# Shaping a helical minibinder against a DUF1465 protein

The target is a DUF1465 family protein from *Novosphingobium*, possibly a single domain of it: MATPASINPRIIEGLYSEALVLSDDVRTAFLASGTADRDDSADDARVALSCEALRTTTRMMHAVAWLLNHRAFFAGDLSEFQLRRHGRLVDFPQGEPRHLALLDSGMRELVTATERFHARLKRLDNGWRERERGAPSAVARLRERLAQQVGG

The starting design is a 71-residue minibinder: MSEAERFFRALAELLKELVDFIERNLLPGATEEQRERAREILERAKEAYKRGDFSALIREFSELSEYLSSI

Here is the predicted structure of the unmutated complex.
Amino acid sequence: MATPASINPRIIEGLYSEALVLSDDVRTAFLASGTADRDDSADDARVALSCEALRTTTRMMHAVAWLLNHRAFFAGDLSEFQLRRHGRLVDFPQGEPRHLALLDSGMRELVTATERFHARLKRLDNGWRERERGAPSAVARLRERLAQQVGG
Amino acid sequence: MSEAERFFRALAELLKELVDFIERNLLPGATEEQRERAREILERAKEAYKRGDFSALIREFSELSEYLSSI
């Protein structure tokens, strides 16, 4: 496994900026597609668009929530224990292939971009959680920290 | 916190448009029971928004997405 991507303030701020841009792109594409939905022969396309817009927007909400929790942690507004309890990024389903086939290519590209973004955050979150799973118990970590301070 | 609140409000406006879109495009083809179920989830999301419970808001929209995919 490569060096665990450090979750640090600079990385979080960059990802947060990317998430805001991507979320705005999704909103813009959704509005543009909504304007085009007056074609009666495209009922299946309207259903596909609605379902995928909901799924994609919700995926980005999970991503931004994860980023906001990490920003709060680095700002001192959230403790490490609170982050561990509330900052987990949930698995989220990919777009439905049958729906994606009915979307225009621009919207499909956006859906894919949000899936890649979420997967990127998921990899960061998993790496952080694996380090915590392998860490000694809280008591053992406290003893270790105290020994290091005294040993110094 | 005020930045997070501003973000929540922007996101809620997007979701409000999404809700309206769903009601126009998905719910007319649904049974009365399906419409009632979807509206229940949406009302819980609205309540979560009012109390500023971002986690609950996300959970309700995740539930809605899953439910609409199942019908």

The binder rests its first and third helices on a helical face of the target. From helix 1, F7 touches target L20 and V64, L14 lies against target R27, and F21 reaches target D37 and S50. From helix 3, L57, I58 and F61 gather around target M61, while L64 and S65 meet target L54.

Every structure and outcome here is computed, with no laboratory measurement behind it. Each variant edits the parent, meaning the best design so far.

## 1. E17→I

Would E17→I be worth keeping for binding? No, predicted binding declines, so the parent stays.

Binder E17, in helix 1, only grazes target L31, whereas isoleucine packs against it. Pairing hydrophobic side chains looks reasonable, and this contact does not explain the decline.

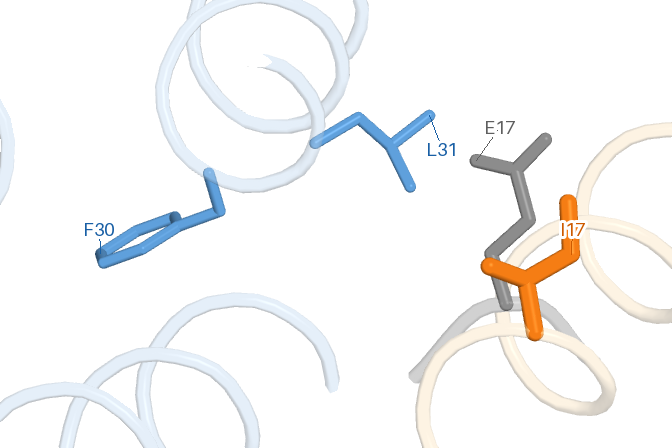
E17→I beside target F30 and L31, with the old side chain in gray, the new one in orange and target residues in blue. Throughout, dashed lines are the polar contacts of just the one model drawn; the description keeps to bonds found in a majority of the models.

## 2. L14→I/I22→A/L64→W

Is L14→I/I22→A/L64→W predicted to be the better binder? No, it is predicted to be far worse, and is dropped.

In the parent, binder L14 lies on target R27, while binder L64 rests on target L54 and binder I22 skims it. The variant cannot be placed reliably on the target, so its contacts are unknown. Altered branching, lost bulk or an oversized ring could each disturb the fit.

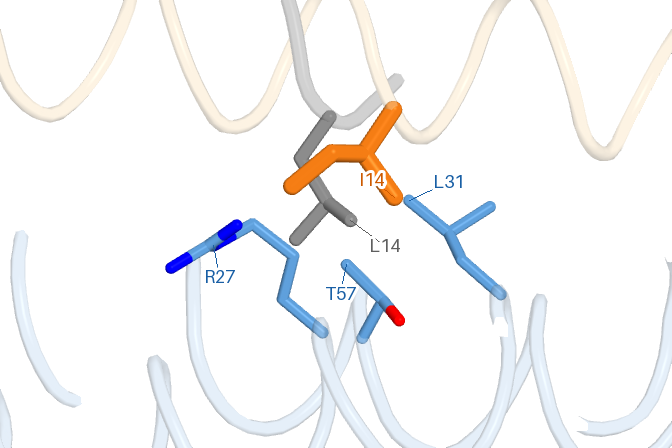
L14→I with target R27, L31 and T57.

## 3. A10→I/G29→H/S65→N

Does A10→I/G29→H/S65→N weaken predicted binding? No, it strengthens it, and the variant becomes the parent.

Binder A10 and G29 have no consistent contact with the target. Now I10 packs on target S23 and D24, and H29 on target D43 and V47. In helix 3, N65 keeps the serine's contact with target L54, touches target R55, and hydrogen-bonds to target T58 and the L54 backbone. Elsewhere, binder E3 settles on target Y16, and binder L15 leaves target T57 and M61.

Longer side chains plausibly bridge gaps that the small ones leave open, though no single edit can take the credit.

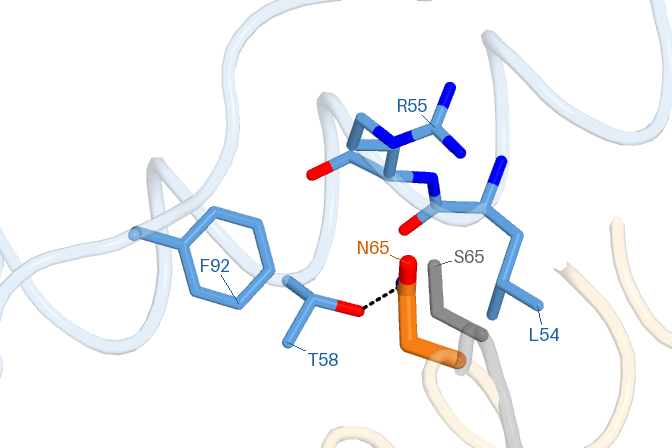
S65→N with target L54, R55, T58 and F92.

## 4. E17→I

Does E17→I weaken or strengthen binding in this parent? It is predicted to strengthen it, and is carried forward.

Here the glutamate already packs on target L31, and isoleucine reaches both L31 and F30. Binder F21 also gains target A53, although binder I22 loses target L54 and binder N65 stops packing on target R55.

The same edit fares worse in the starting design. The intervening edits may seat the helix so that isoleucine can use more of this hydrophobic patch, a reminder that an edit's value depends on its background.

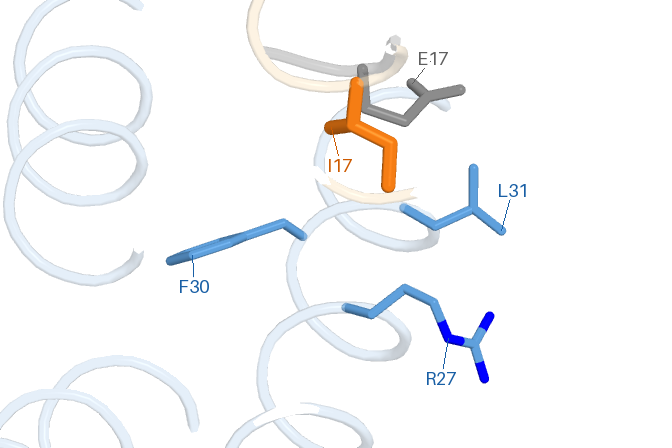
E17→I with target R27, F30 and L31.

## 5. A4→W/F7→L/I71→V

If A4→W/F7→L/I71→V were adopted, would binding benefit? No, it is expected to decline, and the parent stands.

Binder A4 hardly reaches the target, while W4 spreads over target Y16, L67, L68 and R71. Binder L7 keeps the phenylalanine's contacts with target L20 and V64 and adds Y16, but gives up S23 and M61. Binder L11 also loses target M61. The binder's last residue stays marginal as either isoleucine or valine.

New surface at the edge may fail to repay looser packing around target M61, but these edits are not tested separately.

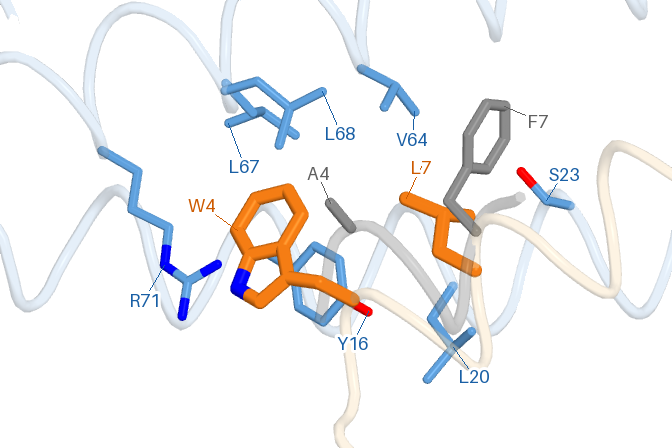
F7→L and A4→W with target Y16, L20, S23, V64, L67, L68 and R71.

## 6. F7→Q/L26→M

Does the model rate F7→Q/L26→M as the better binder? No, it rates it far worse, and neither edit is kept.

In the parent, binder F7 sits among target L20, S23, M61 and V64, and binder L26 lies on target V47, S50 and C51. The variant yields no trustworthy bound arrangement. A polar amide in the phenylalanine's largely hydrophobic pocket is a plausible cause, though the methionine may contribute.

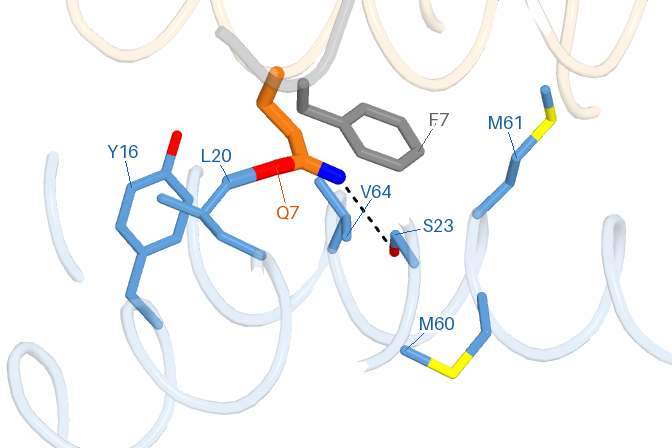
F7→Q with target Y16, L20, S23, M60, M61 and V64.

## 7. F21→L

Does F21→L weaken binding? No, predicted binding looks unaffected, and the parent is retained.

Binder F21, late in helix 1, covers target F30, G34, L49, S50 and A53. Leucine holds only S50. That so much contact can go with so little effect suggests that a well-packed ring need not be an essential one.

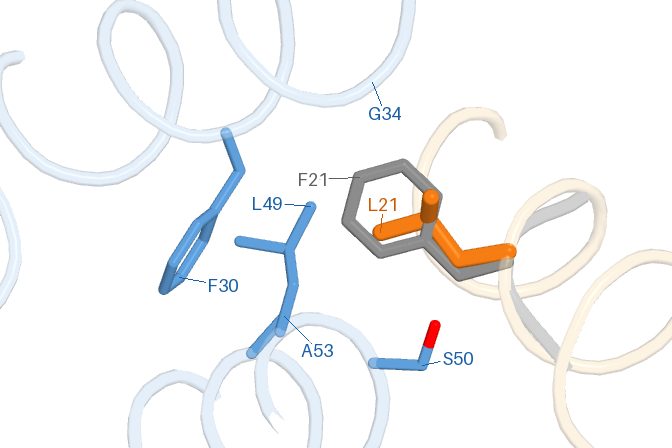
F21→L with target F30, G34, L49, S50 and A53.

## 8. F7→H/I10→A/L64→I

Does F7→H/I10→A/L64→I weaken or strengthen predicted binding? It weakens it greatly, and is set aside.

Binder H7 leaves the phenylalanine's pocket and packs only on target Y16. Binder I10 spans target S23, D24 and R27, but alanine just brushes R27. Position 64 contacts target L54 either way. Binder E3 and R6 also stop packing on target Y16 and L20, respectively, and binder N25 loses its hydrogen bond to target S50.

Smaller or more polar side chains on neighboring turns probably loosen helix 1, though each edit's share is unknown.

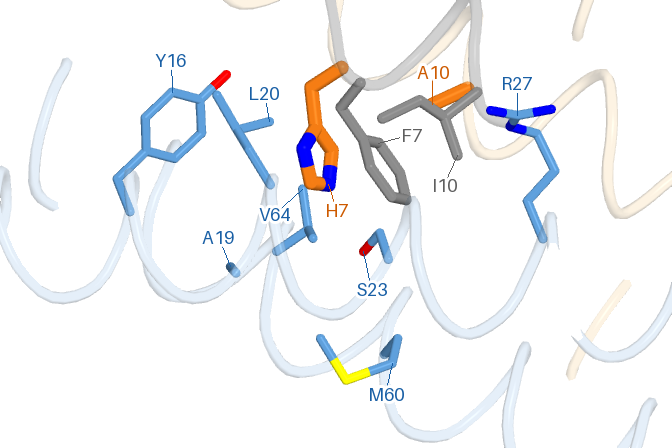
F7→H and I10→A with target Y16, L20, S23, R27 and V64.

## 9. I17→Y

Would I17→Y be worth adopting? No, computed binding declines, so isoleucine stays.

Tyrosine keeps the contacts with target F30 and L31, adds G34 and hydrogen-bonds to the F30 backbone. Binder I22 regains target L54, but binder F21 loses target A53 and binder N25 its bond to target S50. The larger ring may gain its own contacts by displacing those further along the helix.

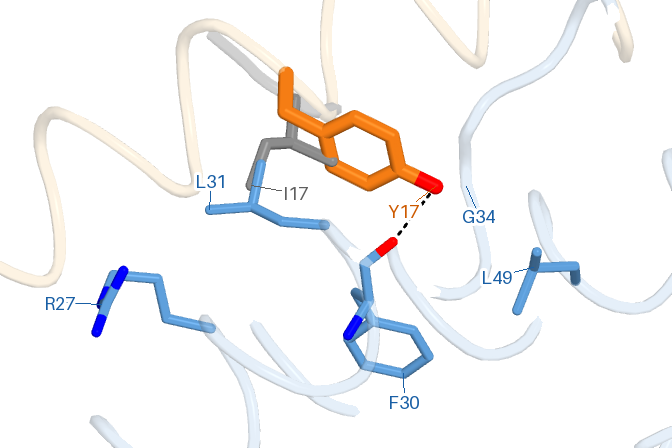
I17→Y with target R27, F30, L31, G34 and L49.

## 10. L26→V/S62→D

Is the L26→V/S62→D variant predicted to bind better? Yes, and it becomes the new parent.

Binder L26 packs on target V47, S50 and C51, whereas valine only skims S50. In helix 3, D62 preserves the serine's hydrogen bond to target H62 and also packs against it. A carboxylate is a good partner for histidine, which could explain the gain, but the shorter valine might also help the helix settle.

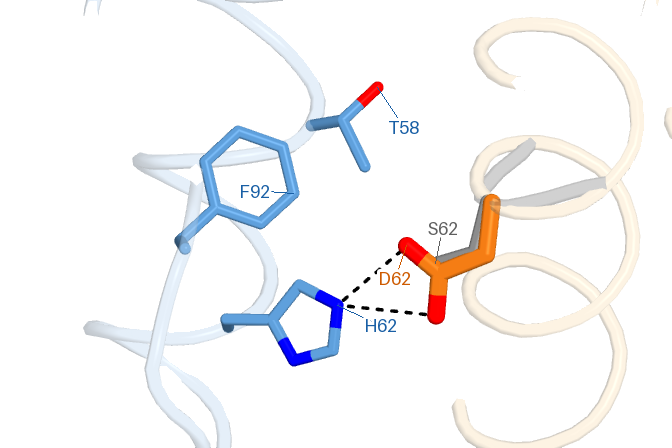
S62→D with target T58, H62 and F92.

## 11. R6→Y/F21→A

Does R6→Y/F21→A weaken binding in the model? No, binding looks much the same, and the parent is unchanged.

Binder Y6 packs on target L20, which the arginine scarcely reaches. Binder A21 gives up the ring's whole patch, leaving a faint contact with target S50. The tyrosine could be offsetting a loss, but the leucine result also suggests that the ring at 21 is dispensable.

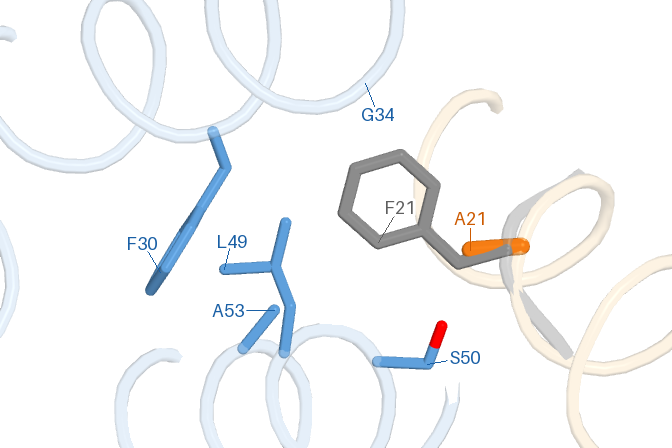
F21→A with target F30, G34, L49, S50 and A53.

## 12. H29→Y

Does H29→Y weaken or strengthen binding? Neither; the prediction holds steady, and histidine stays.

Binder H29, at the end of helix 1, packs on target D43. Tyrosine does too, adding a hydrogen bond to it and a contact with target V47. At the interface's edge, where water probably competes for such bonds, the extras may be worth little.

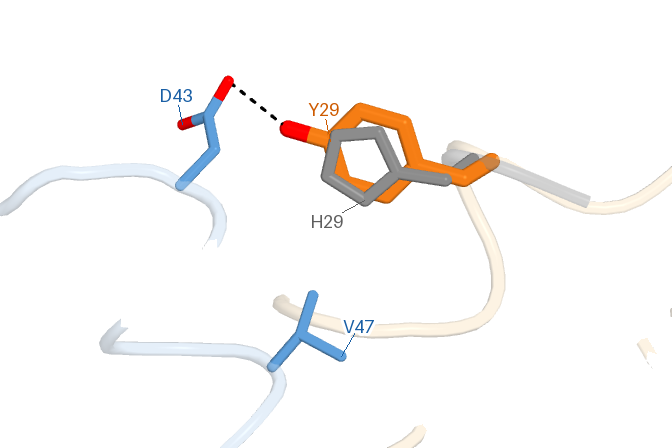
H29→Y with target D43 and V47.

## 13. F21→Y

If F21→Y were adopted, would it be worth keeping? Not especially; predicted binding barely changes, and the edit is left out.

Tyrosine covers the same target patch as phenylalanine and adds hydrogen bonds to the backbone of target F30 and G34. Binder position 21 appears indifferent to extra contacts as well as lost ones.

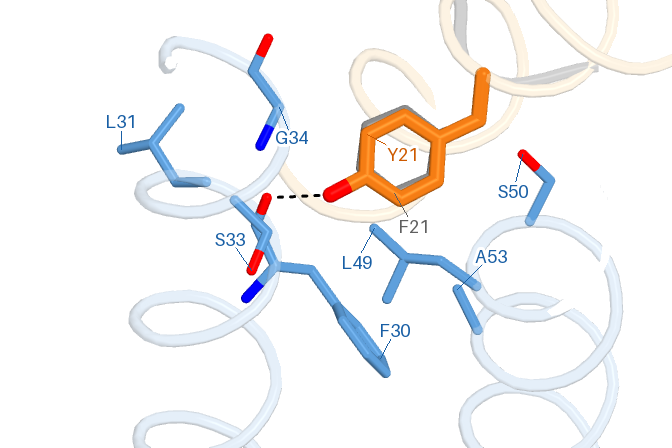
F21→Y with target F30, G34, L49, S50 and A53.

## 14. L57→D/I58→W

Is L57→D/I58→W expected to be the better binder? No, it is predicted to be worse, and is discarded.

Binder L57 and I58 both press on target M61, with I58 also touching target H62. Aspartate abandons M61 and only grazes H62, while tryptophan keeps M61 alone. Binder S55 gains a backbone hydrogen bond to target N69, but binder F54 loses target M61 and A65, and binder F61 loses target L54. Charge, bulk or both probably disrupt this hydrophobic cluster.

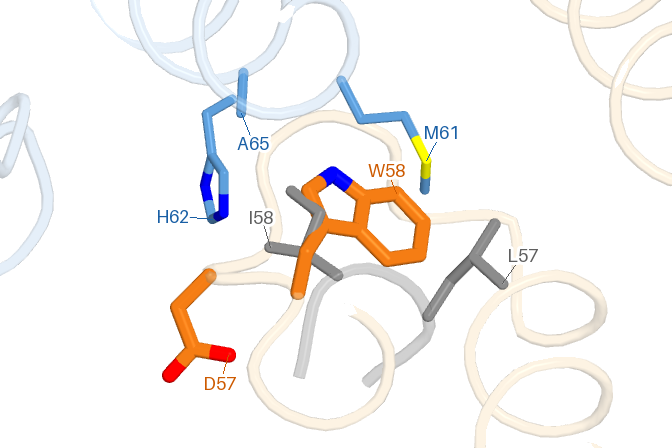
I58→W and L57→D with target M61, H62 and A65.

## 15. L14→H

Does L14→H weaken predicted binding? Yes, it does, so leucine remains.

Midway along helix 1, histidine keeps the leucine's contacts with target V26, R27 and T57, and hydrogen-bonds to target T57 and the S23 backbone. However, binder F7 loses target S23, binder I10 loses target R27, and binder E13's salt bridge to R27 breaks. Binder I17 picks up R27, while binder R24 comes near the like-charged target R38. The polar ring seems to unsettle its neighbors more than its new bonds repay.

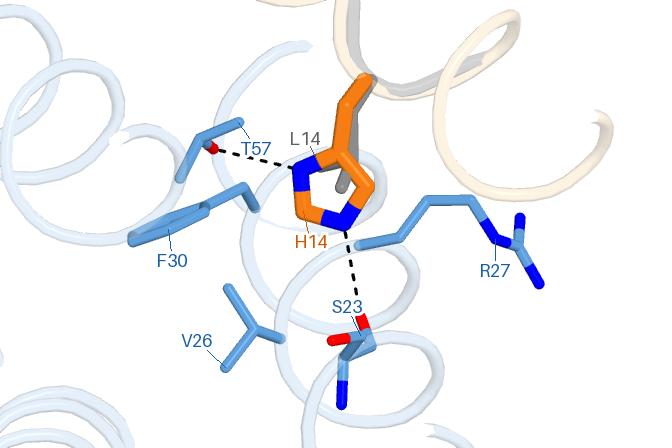
L14→H with target S23, V26, R27, F30 and T57.

## 16. E3→K

Does E3→K weaken or strengthen binding? Neither, by the prediction, so it is not taken up.

Near the binder's N-terminus, E3 sits close to the like-charged target E13. Lysine forms a salt bridge there, keeps the contacts with target Y16, and adds packing on target L20 and hydrogen bonds to target S17 and the E13 backbone. The charges match better, but an exposed helix end may be too mobile for that to matter.

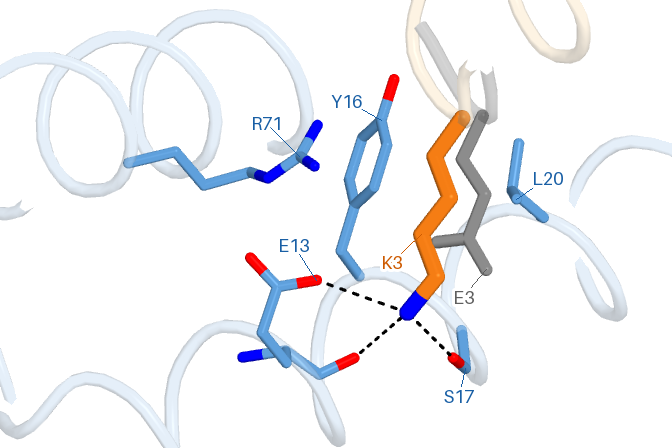
E3→K with target E13, Y16, S17, L20 and R71.

## What does this target want from a binder?

The best design carries A10→I/E17→I/L26→V/G29→H/S62→D/S65→N. It has a confidently modelled interface and is predicted to bind far better than the start.

Its sequence is: MSEAERFFRILAELLKILVDFIERNVLPHATEEQRERAREILERAKEAYKRGDFSALIREFDELNEYLSSI

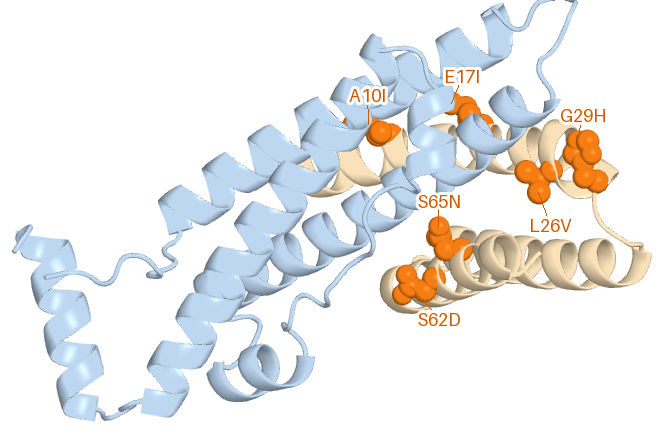
The final complex, with the target in pale blue, the binder in pale orange and side chains that differ from the start as orange spheres.

Along binder helix 1, the predictions favor a hydrophobic stripe: phenylalanine at 7 against target L20, M61 and V64, isoleucine at 10 and leucine at 14 around target R27, and isoleucine at 17 on target F30 and L31, once the surrounding edits are in place. On helix 3, they favor a nonpolar cluster of F54, L57, I58 and F61 around target M61, followed by hydrogen-bonding side chains: aspartate at 62 for target H62 and asparagine at 65 for target T58. The evidence for binder positions 7, 10, 57, 58, 62 and 65 comes from combined edits, and F54 and F61 are supported by contacts alone.

Binder positions 3, 21 and 29 tolerate the replacements tried. The predictions argue against histidine at 14 and tyrosine at 17 and, less directly, against replacing F7 or bringing charge and bulk into the cluster on target M61. Above all, they favor side chains that fit without dislodging their neighbors, since added hydrogen bonds alone repeatedly fail to improve modelled binding.